Q: What surface does this 91-residue minibinder cover on its target, 5-carboxymethyl-2-hydroxymuconate Delta-isomerase from Bacillales?

Target: MPHITIEFTENLRKEGKILELLKKVNNSFIEMNDTFPIGGIRSRAIGLTDYVIADGTGQADAFVHVIVKIGTGRSEHIKKLLGEKLFTIITNHFESIFPTRPLALSMELNELPIFTYRKNNIHQRYKKS

Starting binder: SSARRRELERQIARTERQIARVLRQQAPLGRREKGTMARLARARRAGDVVRTARHEATIVSLAEEMTPLATRLEKLQVQVEMLKHERDQVN

Predicted complex (target, then binder):
Amino acid sequence: MPHITIEFTENLRKEGKILELLKKVNNSFIEMNDTFPIGGIRSRAIGLTDYVIADGTGQADAFVHVIVKIGTGRSEHIKKLLGEKLFTIITNHFESIFPTRPLALSMELNELPIFTYRKNNIHQRYKKS
Amino acid sequence: SSARRRELERQIARTERQIARVLRQQAPLGRREKGTMARLARARRAGDVVRTARHEATIVSLAEEMTPLATRLEKLQVQVEMLKHERDQVN
């Protein structure tokens, strides 16, 4: 059950194409050959209006931090490969913006605990007979 | 409706037992991976090229074993969600 959160500084709203990034991330999970049930894949973005970067003096400074949460049980090796793939999607998305302003990109990949509570009927739209 | 509810409850119980079995299968693989990663770190510090390559290969093999179990766990959890939803729709 992938949960993806993209926190970004609001000064990226116009250039960042954030909805396009959310779609790219969801599509990367969909393309992983059914290992992630499609009805459980969700991403969202949070624009930050209150933030401080470094000493607070850089008016053009920006950041994007991505939090990826997946179900437990995958090896550390596979999680490393997944994280590298996802981070490449993120860095490629900002490739044209990155040289135009001070920008920090980061991502973390976490496992959801086994005691994750869920009730989700979106799965029914993808039910196979 | 009472018979249907009992059938769904039996299916839920079977699916939950399958989840428990997958969790039991995952645990020893996770322990082997942790142990192998510690041995890999020691081999790298020692400059032991042969043991480094051996432990790297073991990590790949463990990943190959663990991936189908993780996939099955995801699918079983969806199955339980759907069965519980269907049960809750029965009068």

A: It covers a largely polar patch made of the target's N-terminus, the loop around T35, the stretch from G71 to I78 where a loop becomes a helix, and the region from R118 to K127. The binder's second helix makes most of the contacts. The structures and outcomes here all come from prediction, with no binding measured.

Q: Binder I59, in the second helix, rests against target H77. Does I59A make a weaker binder?

A: Yes, it is predicted to be weaker. Alanine makes no steady contact, and binder E33 loses its hydrogen bond to the H77 backbone. A larger side chain may help seat this end of the interface. I59 stays.

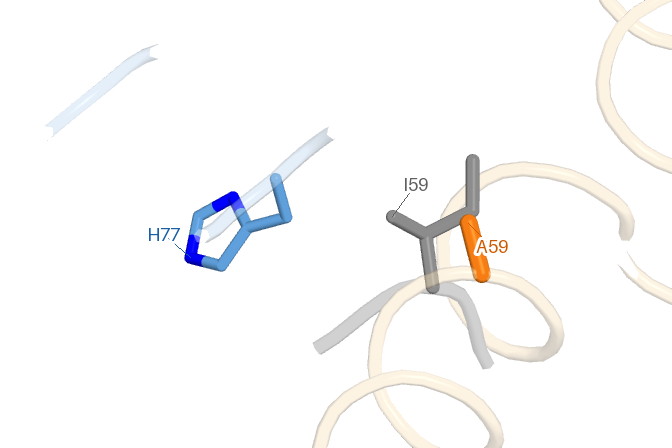
I59A beside target H77, with the old side chain gray, the new one orange and target residues blue. Only one of the repeated predictions is pictured each time, with dashes for its possible hydrogen bonds; the text counts only contacts that most of the models share.

Q: Binder E33, in the first helix, hydrogen-bonds to the backbone of target E76 and H77, while binder V78 lies against target P37 and H123. Estimate whether E33M with V78I improves, impairs or maintains binding.

A: It likely impairs binding severely, and no reliable complex is predicted. Methionine cannot replace those hydrogen bonds, a plausible cause, though the two substitutions are not separated. Both are dropped.

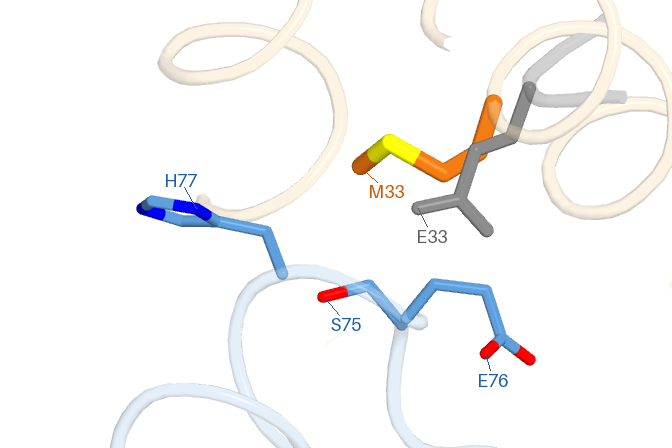
E33M beside target S75, E76 and H77.

Q: Binder Q77 touches and hydrogen-bonds to target R118. Predict which way Q77E shifts affinity.

A: Neither way; predicted affinity is about unchanged. Glutamate forms a salt bridge with R118, perhaps just trading one polar contact for a comparable one. Q77 stays.

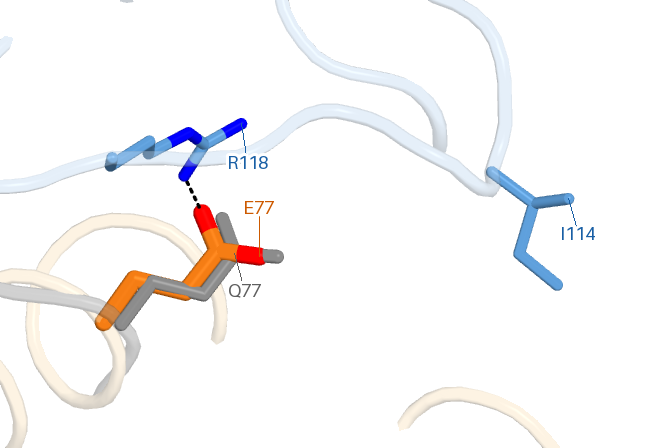
Q77E with target I114 and R118.

Q: Binder T71 lies against target T35 and hydrogen-bonds to it. Does T71D weaken binding?

A: No, binding is predicted to be stronger. Aspartate gives up T35 and forms a salt bridge with target R74, while binder E74 loses its own bridge to that arginine and its contact with target P37. Position 71 may be the better place for a negative charge. This variant becomes the best design so far.

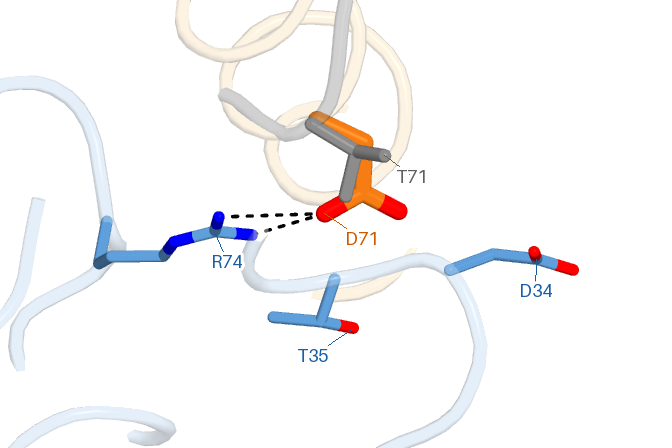
T71D with target D34, T35 and R74.

Q: Binder K75 only grazes target D34. Estimate the effect of K75F.

A: It likely maintains binding. Phenylalanine finds no steady partner, and the lysine apparently contributes little. K75 stays.

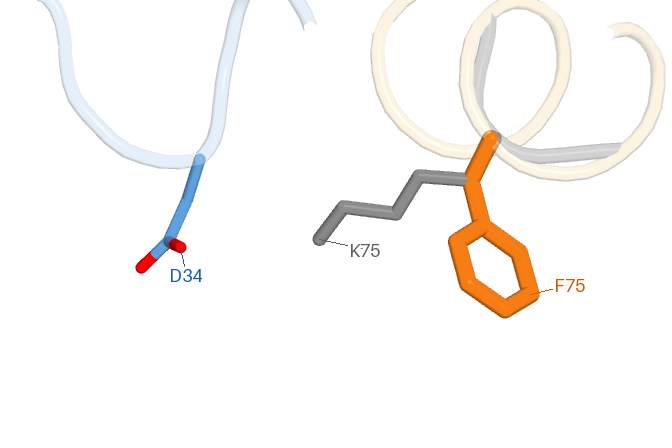
K75F beside target D34.

Q: Binder A70 sits against target G73 and R74, and binder D71 pairs with that arginine. Which way does A70F with D71K shift affinity?

A: Downward; predicted affinity drops sharply, with no dependable placement of the binder. A bulky ring may crowd the loop, and lysine puts like charge beside R74. Either could be responsible, and neither is kept.

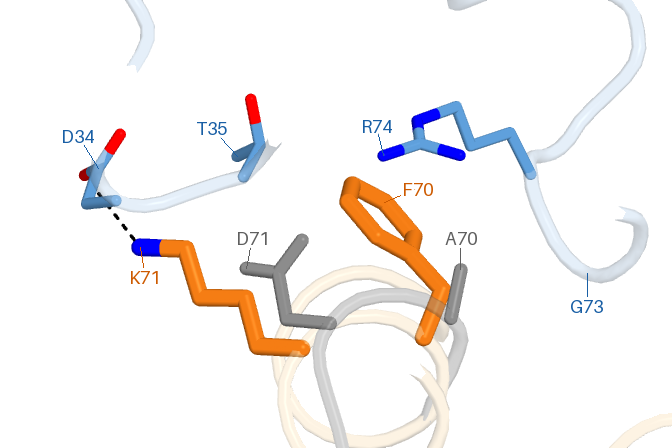
A70F and D71K with target D34, T35, G73 and R74.

Q: Binder E74 hydrogen-bonds to the backbone of target M1, and binder E81 now forms a salt bridge with target R118. Is a variant with E74A and E81R weaker?

A: Yes, far weaker in the prediction, which finds no convincing complex. Alanine removes a hydrogen-bonding group and arginine could repel R118, but their shares are unknown. Both glutamates stay.

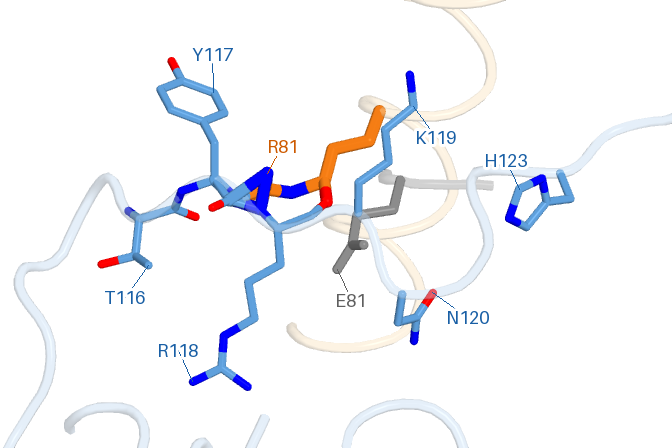
E81R beside the target stretch from T116 to N120, and H123.

Q: Binder L73 now touches target T72 and I114, while binder H85 brushes target N121 and Q124. Estimate the effect of L73K with H85D.

A: It likely improves binding. K73 hydrogen-bonds to both the side chain and backbone of T72, and D85 hydrogen-bonds to Q124. Binder E74, E81 and M82 gain contacts with target P37, H123 and Q124 respectively, though binder L23 and A70 each lose one. Polar partners seem to suit these polar sites, but neither substitution can take sole credit. Both join the best design so far.

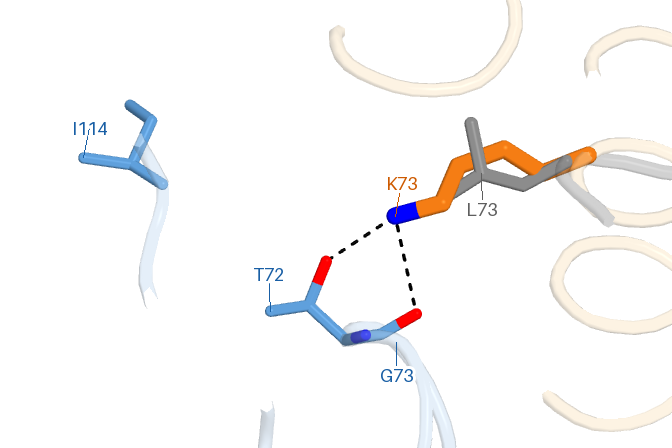
L73K with target T72, G73 and I114.

Q: Binder I59 still rests against target H77. Predict the direction for I59M.

A: Neither direction; affinity is likely unchanged. Methionine only skims target E76 and H77, and binder E81 loses its salt bridge. Since alanine fares worse, hydrophobic bulk may matter more here than close contact. I59 stays.

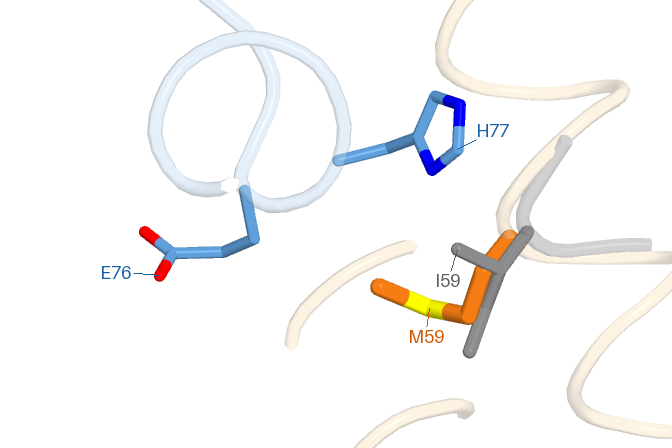
I59M with target E76 and H77.

Q: Binder D85 hydrogen-bonds to target Q124. Does D85N make a weaker binder?

A: Not weaker, just about equivalent in the prediction. Asparagine bonds instead to target K119 and the N120 backbone, and binder E81 again loses its salt bridge. This suggests that position 85 needs no charge and can use several partners. D85 stays.

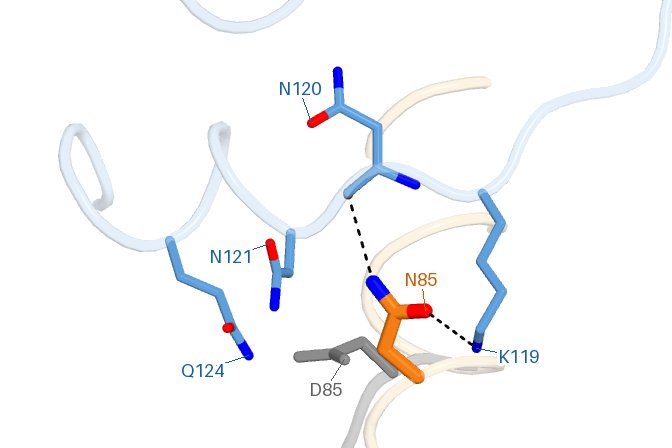
D85N with target K119, N120, N121 and Q124.

Q: Binder Q26, in the first helix, grazes target G73, and binder Q77 hydrogen-bonds to target R118. Estimate the effect of Q26L with Q77E.

A: It likely improves binding. Yet L26 only grazes G73 and E77 hardly reaches R118, so the contacts do not explain the gain. Q77E alone is neutral on the starting design, which hints at Q26L, but the surroundings have changed too. Both enter the best design so far.

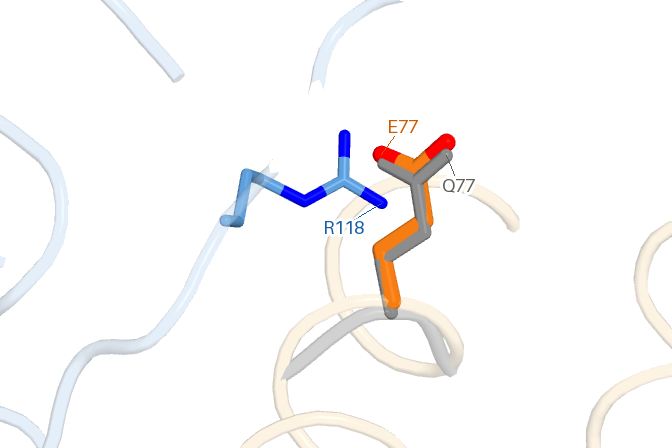
Q77E beside target R118.

Q: Binder P28 has no steady target contact, and binder K75 is just within reach of target D34. Which way does P28R with K75F move affinity?

A: Neither way, as predicted affinity holds about level. R28 finds no partner. F75 lies against target D34 and P37, while binder K73 loses a hydrogen bond to target T72, so gains and losses may cancel. Neither substitution is kept.

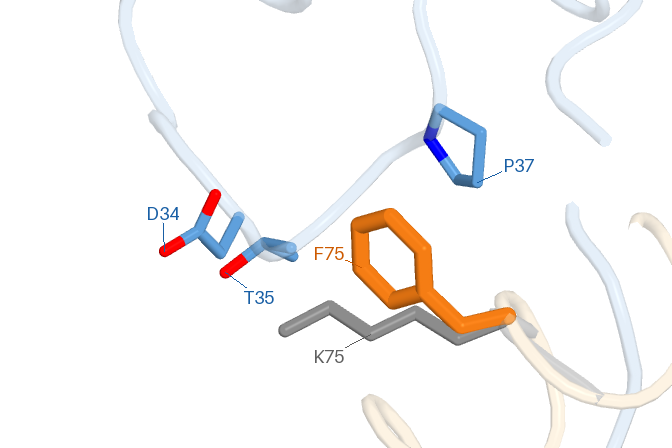
K75F with target D34, T35 and P37.

Q: Binder E33 lies against target S75 and E76 and bonds to the backbone of E76 and H77. Does E33Q weaken binding?

A: Yes, predicted binding is weaker. Glutamine keeps the packing and the bond to E76 but loses the one to H77. Backbone NH groups at the start of a helix welcome a negative charge, and a carboxylate offers two accepting oxygens where an amide offers one. That probably favors E33, which stays.

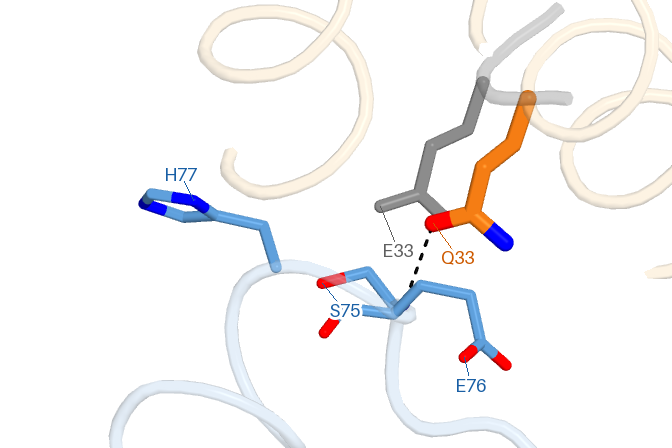
E33Q with target S75, E76 and H77.

Q: Binder V78 nestles against target P37 and H123. Estimate the effect of V78A.

A: It likely maintains binding. Alanine still touches both, while binder E74 gains contact with target F36 and binder M82 loses target K127. Valine's extra bulk seems dispensable, but V78 stays.

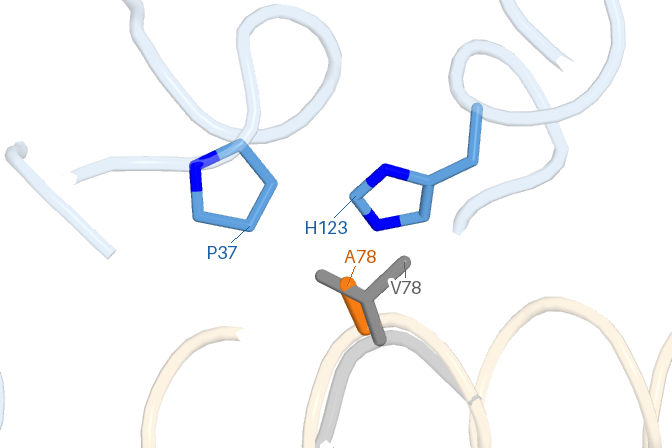
V78A with target P37 and H123.

Q: From that same valine against P37 and H123, predict the direction for V78T.

A: Affinity is likely unchanged. Threonine has a similar shape and keeps both contacts, although binder E74 loses touch with P37. The site appears to tolerate a hydroxyl. V78 stays.

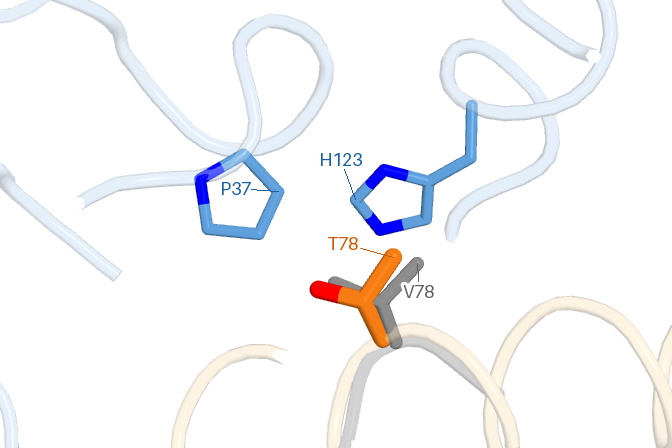
V78T with target P37 and H123.

Q: Binder Q25 has no steady target contact, and binder K75 skims target D34. Is Q25R with K75F weaker?

A: No, it is predicted to be about equivalent. Neither new side chain holds a contact, which probably explains the lack of effect. Neither is kept.

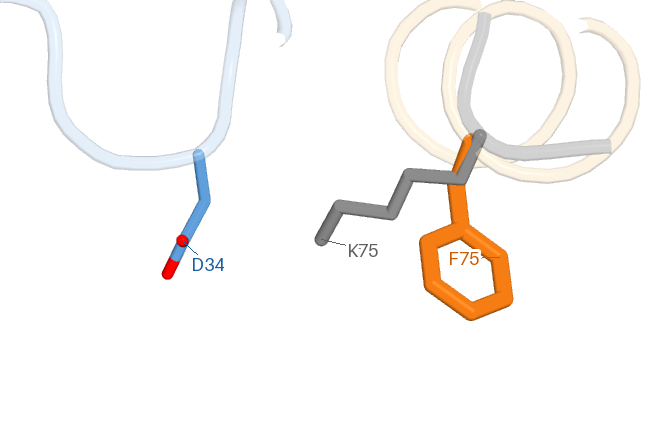
K75F near target D34.

Q: Which design is best overall?

A: The one carrying Q26L, T71D, L73K, Q77E and H85D. It is predicted to bind far better than the starting design, with a confidently modelled interface.

Final binder: SSARRRELERQIARTERQIARVLRQLAPLGRREKGTMARLARARRAGDVVRTARHEATIVSLAEEMTPLADRKEKLEVQVEMLKDERDQVN

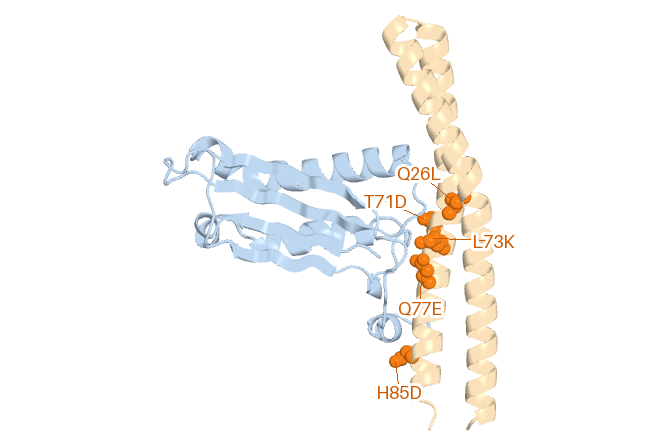
The whole final complex, with the target pale blue, the binder pale orange and side chains that differ from the start as orange spheres.

Q: What does this target want from a binder?

A: The predictions favor well-placed acidic side chains, most clearly binder E33 at the backbone of target E76 and H77, and binder D71 at target R74. They also support keeping binder E74 at target M1 and binder E81 at target R118 and H123, though those two are only changed together. Lysine at binder position 73, bonding to target T72, is favored jointly with aspartate at 85, where asparagine serves as well. L26 and E77 are favored as a pair, for unclear reasons.

For packing, the predictions favor a sizeable hydrophobic residue at binder position 59, near target H77, and accept valine, alanine or threonine at 78. Binder M37, A63, M66 and M82 also pack against the target but are never varied, while the substitutions at 25, 28 and 75 make little difference.

The predictions argue against removing the charge at binder position 33 or shrinking 59 to alanine. They also suggest caution with bulk at 70, alanine at 74 and positive charge at 71 or 81, each of which belongs to a pair that disrupts the modelled complex.